Researcher: The surface this minibinder covers on chorismate mutase from Mycobacteriales is mostly helical, with a loop alongside. The binder lays its second helix across it and adds contacts from two strands.

The target sequence is MAANKWNTKAPIEDPARVEQVLVTVATDASAQGVDPDRVRRMFRDQISATESIQYTRFAQWKLDPAVAPATAPDLASSRGVIDGLNRTMVDQMVAQWPLLQSPDCGQRVREATDAVAASRGLDELYRHALSFATRSYCG

The starting binder is PSVEESLREYERELRERGYEILAPGPVRFGDKTYLAAFVVPEGSDAVELKLREYGASEDVEDGEAHRFLRRLFELYYALLQVMRVLRRNQ

Predicted complex (target, then binder):
């Protein structure tokens, strides 16, 4: 398969864009009265988990090109949707902030991630990524 | 109508069909523009992707674009669903 920039990109990581996202979500958190540094760390973990999945997929495509995508999406045009998802996540973090500060947080987050992993049929890669992405939800 | 107007109309239609909309937006895949919405069906915690080609009257359910966008956003689906599960248990 002839890979285009999306399919074979290195950089999966775009440091300037990552920083822009982190500044945006931290600013949004501060405006809503929650700790912007904490929200920034939560999103850093989410981004790292996403990058890990993408690296794993590139490795799989190297070993099995038949499963690699034939058509590349235009990721620049998807920024609007991603920004909306990030804003929704900040809104949810703000809404749940008392729970995220409570002594029950660790148990509640683990129970929720286990339930979601089961209901969505997540394999070990995605289960690990979900655990990593939520690791700073409780502090 | 513009992409923005079409998206607002799609959002209205999705709400009338009983979906909660988490994040709508246009997405390009190949040479085509799609109206995308991450939604939750009434009575569910599951986050789904609704997709319609700009200018079309029918949703795309099983195409290459839908499969790729679902795979691209899989972790976001899971995270949004985690937050919904946490909300319900309060």
């Amino acid at each position: 398969m002839a890979a285009n920039k999306w399919n074979t990109k290195a950089p999966i990581e775009d440091p300037a864009r990552v920083e822009q996202v982190l500044v945006t979500v931290a600013t949004d958190a501060s405006a809503q009265g929650v700790d912007p540094d904490r929200v920034r760390r939560m999103f850093r973990d989410q981004i790292s988990a996403t990058e890990s999945i993408q690296y794993t997929r590139f490795a799989q495509w190297k070993l099995d090109p038949a499963v690699a995508p034939a058509t590349a999406p235009d990721l620049a045009s998807s920024r609007g949707v991603i920004d909306g998802l990030n804003r929704t996540m900040v809104d949810q973090m703000v809404a749940q902030w008392p729970l995220l500060q409570s002594p029950d947080c660790g148990q509640r987050v683990r129970e929720a991630t286990d339930a979601v992993a089961a209901s969505r049929g997540l394999d070990e890669l995605y289960r690990h990524a979900l655990s990593f992405a939520t690791r700073s939800y409780c502090g | 109508p513009s992409v923005e107007e079409s998206l607002r109309e799609y959002e209205r239609e999705l709400r009338e069909r009983g979906y909660e909309i988490l994040a709508p937006g246009p997405v390009r895949f190949g040479d085509k523009t799609y109206l995308a919405a991450f939604v939750v069906p009434e009575g569910s915690d599951a986050v789904e992707l609704k997709l319609r080609e700009y200018g079309a009257s029918e949703d795309v359910e099983d195409g290459e674009a839908h499969r790729f966008l679902r795979r691209l956003f899989e972790l976001y689906y899971a995270l949004l669903q985690v937050m919904r599960v946490l909300r319900r248990n309060q």

Modeller: Every structure here, and every gain, loss or tie, is computed rather than measured. Each trial mutates the binder and is compared with the incumbent, the best design so far.

Researcher: Would leucine 72 to isoleucine be preferred over the starting design?

Modeller: No, neither is predicted to bind better. In the binder's second helix, Leu72 has no stable target contact, and isoleucine only grazes target Pro73.

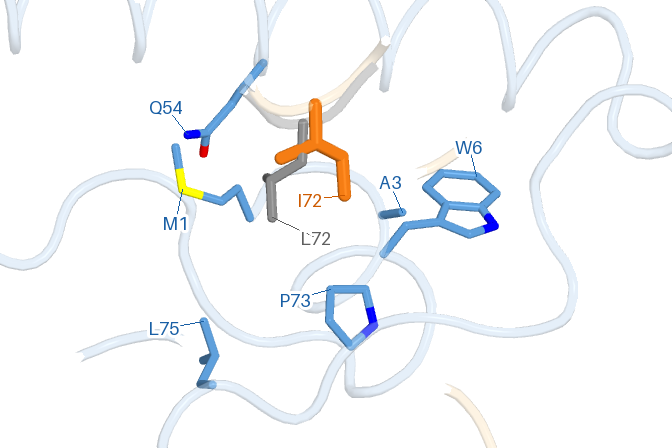
Leucine 72 to isoleucine near target Met1 and Pro73, with the old side chain gray, the new one orange and target residues blue. The close-ups each come from a single predicted structure, whose polar contacts are dashed; the text counts only contacts that most of the models share.

Researcher: Does asparagine 89 to serine make this a better binder?

Modeller: No, it is predicted to be no different. At the end of that helix, Asn89 hydrogen-bonds through its backbone to target Arg108. Serine keeps only a glancing contact, so that bond seems dispensable.

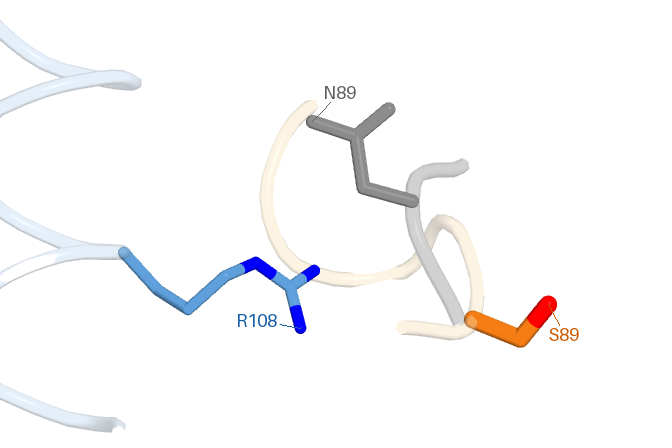
Asparagine 89 to serine beside target Arg108.

Researcher: Is arginine 28 to lysine an upgrade?

Modeller: No, a predicted sideways move. This first-strand position lies against target Ser77 and uses its backbone to hydrogen-bond with Ser77 and Asp74. Lysine preserves all of that.

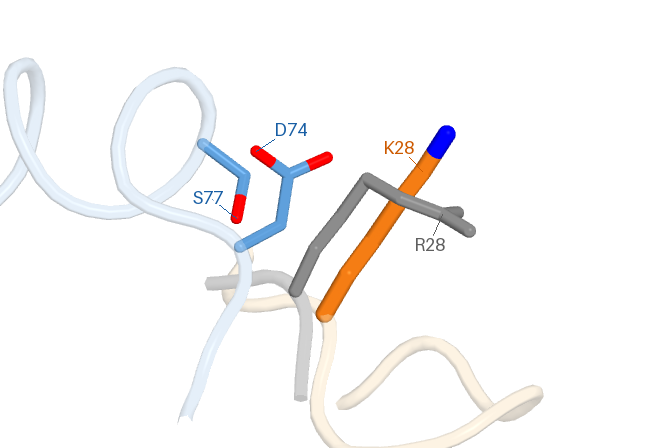
Arginine 28 to lysine beside target Asp74 and Ser77.

Researcher: Would the methionine 83 to leucine variant bind better or worse?

Modeller: About the same, as modelled. From the second helix, Met83 nestles among target Met89, Gln92, Met93 and Tyr137. Leucine, also hydrophobic but shorter, reaches all except Met93, while binder Tyr76 picks up target Met89.

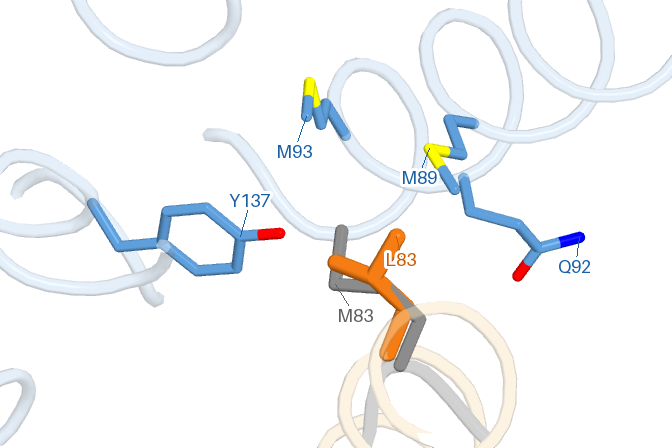
Methionine 83 to leucine among target Met89, Gln92, Met93 and Tyr137.

Researcher: How do you assess glycine 30 to asparagine: a better or a worse binder?

Modeller: Neither; predicted binding stays comparable. The loop glycine skims target Thr71 and Ala72. Asparagine adds a hydrogen bond to Thr71, which may merely replace one with water.

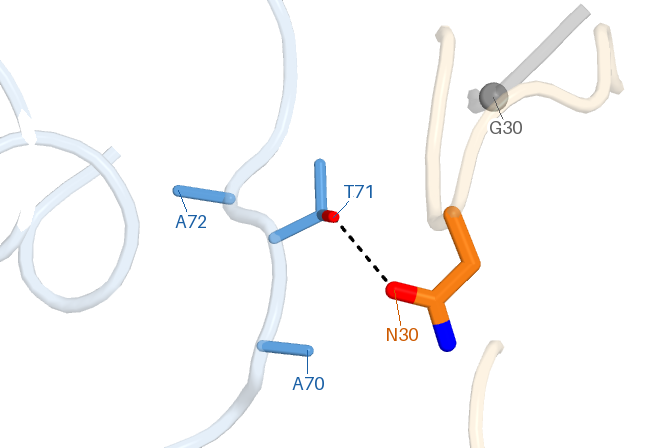
Glycine 30 to asparagine near target Thr71 and Ala72.

Researcher: Do leucine 75 to tyrosine and glutamine 90 to valine improve binding?

Modeller: No, predicted binding is worse. In the second helix, Leu75 sits among target Ala49, Ile53, Ala129 and Leu130. Tyrosine gains contacts, including a hydrogen bond to the target's Gln46 backbone, but loses Leu130 and may be too bulky here. At the binder's tip, valine cannot keep Gln90's hydrogen bond to target Gln96. Either mutation could be responsible.

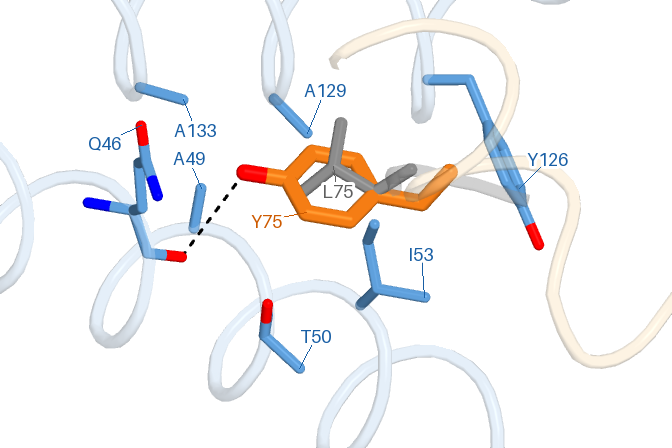
Leucine 75 to tyrosine among target Gln46, Ala49, Ile53 and Ala129.

Researcher: Would glutamate 74 to tyrosine be preferred over the incumbent?

Modeller: No, the prediction favors neither. This helix position trades its salt bridge with target Arg120 for a hydrogen bond to that residue's backbone. It still meets target Tyr126 and adds Leu122, which may offset the lost charge pair.

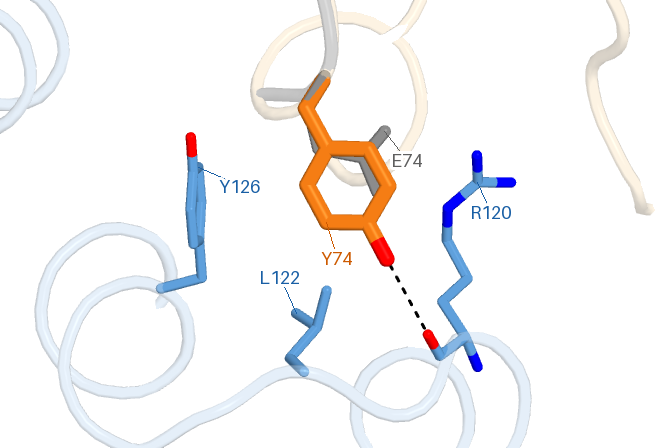
Glutamate 74 to tyrosine beside target Arg120, Leu122 and Tyr126.

Researcher: Do phenylalanine 38 to leucine and phenylalanine 68 to leucine make a better binder?

Modeller: No, computed binding is no different. On the second strand, position 38 loses target Val81 but keeps Leu85, while helix position 68 still rests on target Pro69. Smaller hydrophobic side chains apparently suffice.

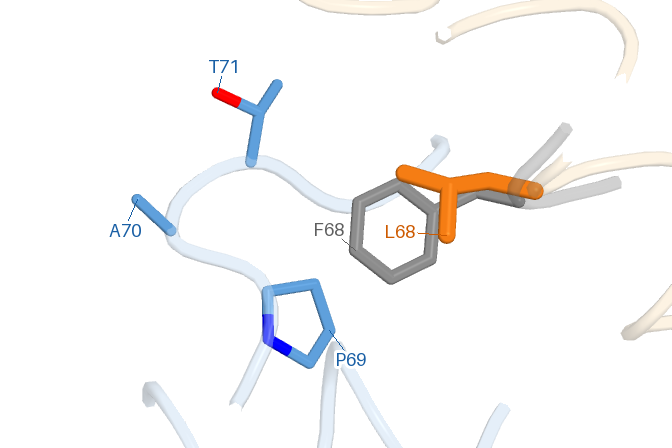
Phenylalanine 68 to leucine near target Pro69 and Thr71.

Researcher: Is phenylalanine 73 to asparagine, with glutamate 74 to serine, an upgrade?

Modeller: No, a predicted downgrade. From the helix, Phe73 covers target Ile82 and Leu85, whereas the small, polar asparagine only brushes Ile82. Serine keeps target Tyr126 but forfeits the Arg120 salt bridge. Uncovering hydrophobic surface is a plausible cost, though the two effects cannot be separated.

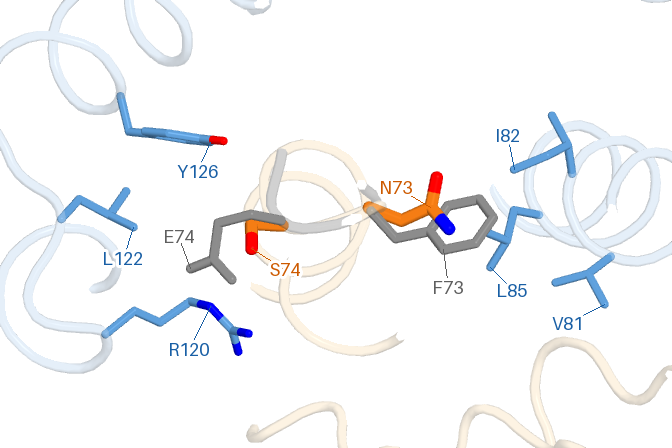
Phenylalanine 73 to asparagine and glutamate 74 to serine near target Ile82, Leu85, Arg120 and Tyr126.

Researcher: Would valine 82 to phenylalanine with leucine 86 to glutamine bind better or worse?

Modeller: Worse than the incumbent, by prediction. Both helix positions face a largely hydrophobic patch around target Ala112. Phenylalanine leaves target Val116 and Leu130 for Val109, Thr134 and Tyr137, while glutamine loses Val109. The added bulk, the added polarity or both may suit the patch poorly.

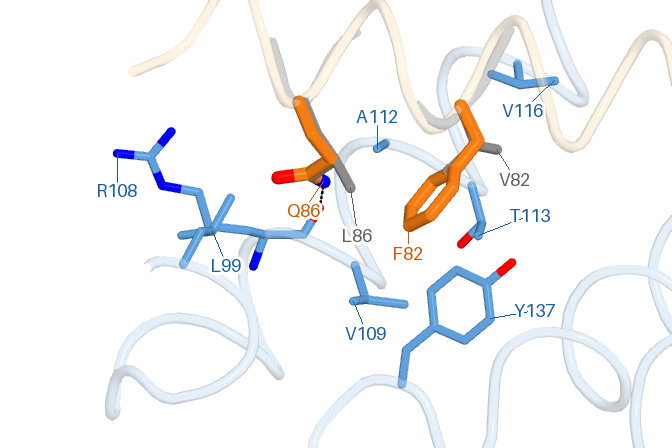
Valine 82 to phenylalanine and leucine 86 to glutamine among target Leu99, Val109, Ala112 and Val116.

Researcher: Do alanine 23 to phenylalanine and glutamate 64 to threonine give a better or a worse binder?

Modeller: A worse one, as modelled. On the first strand, Ala23 fits against target Gly84 and Leu85. The ring meets Gly84 and Val81 instead, perhaps for lack of room. Helix position 64 loses only a faint contact with target Thr71, but cannot be ruled out.

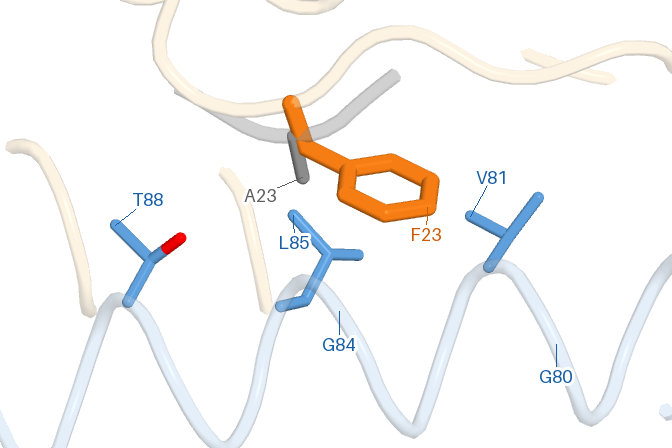
Alanine 23 to phenylalanine against target Val81, Gly84 and Leu85.

Researcher: Does proline 26 to serine improve binding?

Modeller: No, predicted binding stays about the same. Either residue at this first-strand position makes only marginal contact with target Ser77 and Val81.

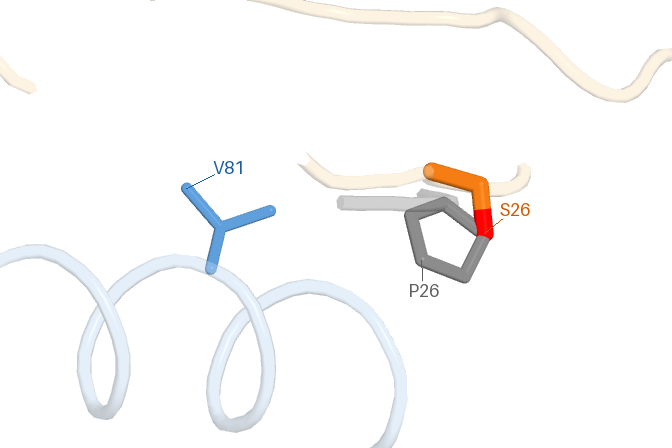
Proline 26 to serine near target Val81.

Researcher: Would arginine 28 to glycine with phenylalanine 73 to alanine be preferred?

Modeller: No, the incumbent is expected to bind better. Glycine loses the backbone hydrogen bond with target Asp74, while alanine gives up target Ile82 and scarcely reaches Leu85. Binder Glu74 also loses its salt bridge. Both trials removing Phe73 fare worse, suggesting that its ring matters, though neither isolates it.

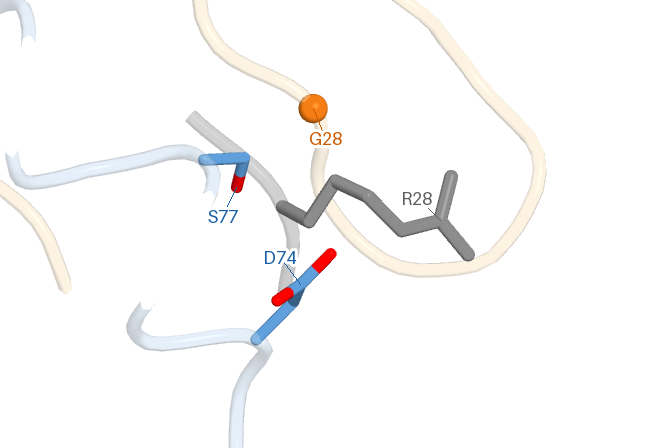
Arginine 28 to glycine beside target Asp74 and Ser77.

Researcher: Does arginine 28 to phenylalanine make a better binder?

Modeller: No, it is no different in the prediction. The backbone still pairs with target Asp74, and its other hydrogen bond moves from target Ser77 to Ser78. Positive charge appears unnecessary here.

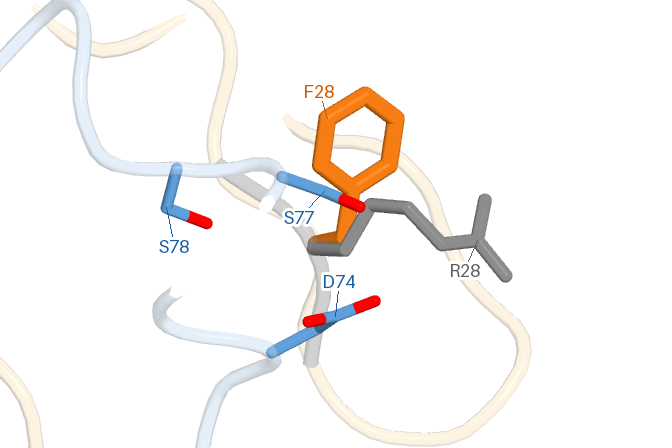
Arginine 28 to phenylalanine beside target Asp74, Ser77 and Ser78.

Researcher: Is phenylalanine 29 to tyrosine an upgrade?

Modeller: No, it is modelled as a sideways move. This first-strand ring leans on the target loop at Thr71 and Pro73. Tyrosine retains only Thr71, at no evident cost.

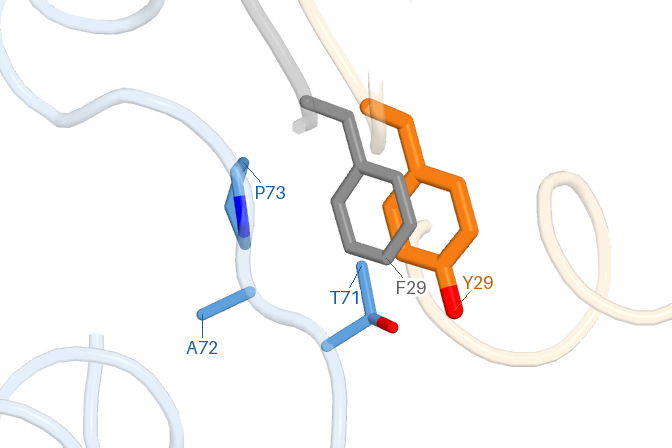
Phenylalanine 29 to tyrosine against target Thr71, Ala72 and Pro73.

Researcher: Would arginine 71 to glutamate with leucine 75 to methionine bind better or worse?

Modeller: Neither; predicted binding is about the same. In the helix, Arg71 sits near the like-charged target Arg57, and glutamate turns that into a salt bridge. Methionine keeps target Ala129 and Leu130 but loses Ala49 and Ile53. A gain and a loss may cancel, or both may be small.

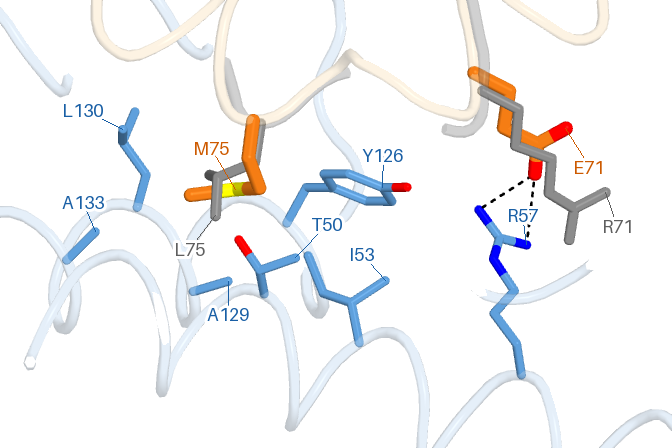
Arginine 71 to glutamate and leucine 75 to methionine near target Ile53, Arg57, Ala129 and Leu130.

Researcher: How do you assess phenylalanine 68 to glutamine with tyrosine 76 to arginine: better or worse?

Modeller: A better binder by prediction, so both mutations carry forward into a new incumbent. Glutamine keeps target Pro69, adds Pro73 and hydrogen-bonds to the Thr71 backbone, which a phenyl ring cannot do. Further along the helix, Tyr76 contacts target Leu85, whereas arginine also reaches Ile82, presumably using its long hydrocarbon stem. Neither mutation can be credited alone.

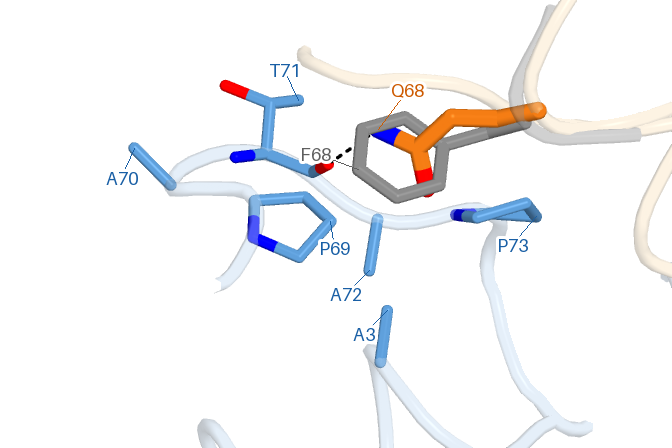
Phenylalanine 68 to glutamine beside target Pro69, Thr71 and Pro73.

Researcher: Does adding tyrosine 77 to methionine improve binding?

Modeller: Yes, predicted binding goes up, and the mutation is kept. In the helix, Tyr77 rests against target Arg120, which methionine hardly reaches, and binder Ala78 loses target Leu130. These contacts do not explain the gain.

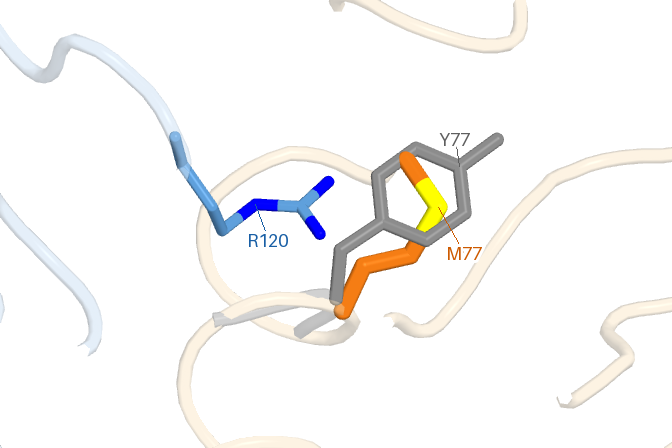
Tyrosine 77 to methionine near target Arg120.

Researcher: Which design is best overall?

Modeller: The one combining phenylalanine 68 to glutamine, tyrosine 76 to arginine and tyrosine 77 to methionine. It is predicted to bind far better than the start, with a confidently modelled interface.

Its sequence is PSVEESLREYERELRERGYEILAPGPVRFGDKTYLAAFVVPEGSDAVELKLREYGASEDVEDGEAHRQLRRLFELRMALLQVMRVLRRNQ

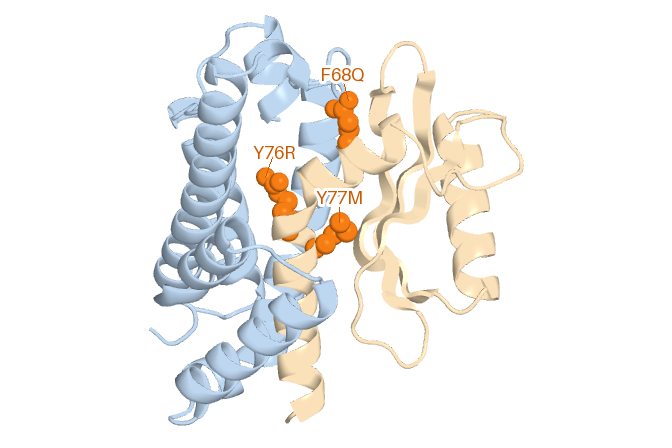
The final complex, with the target pale blue, the binder pale orange and side chains that differ from the start as orange spheres.

Researcher: What does this target want from a binder?

Modeller: The predictions favor a helix with a well-fitted hydrophobic face: a large side chain at binder position 73 over target Ile82 and Leu85, and aliphatic ones at binder positions 75, 82, 83 and 86. Binder Leu79 and Leu80 extend that face and Gln81 hydrogen-bonds to target Ser119 and Arg120, though no trial varies them. The predictions also favor binder Gln68 and Arg76 together, plus Met77. On the strand, position 28 accepts varied side chains where its backbone still pairs with target Asp74.

The changes to avoid are inferred from paired mutations, so each is tentative: shrinking binder Phe73, putting aromatic rings at 23, 75 or 82, and making 86 polar. A new hydrogen bond or salt bridge does not by itself guarantee better predicted binding.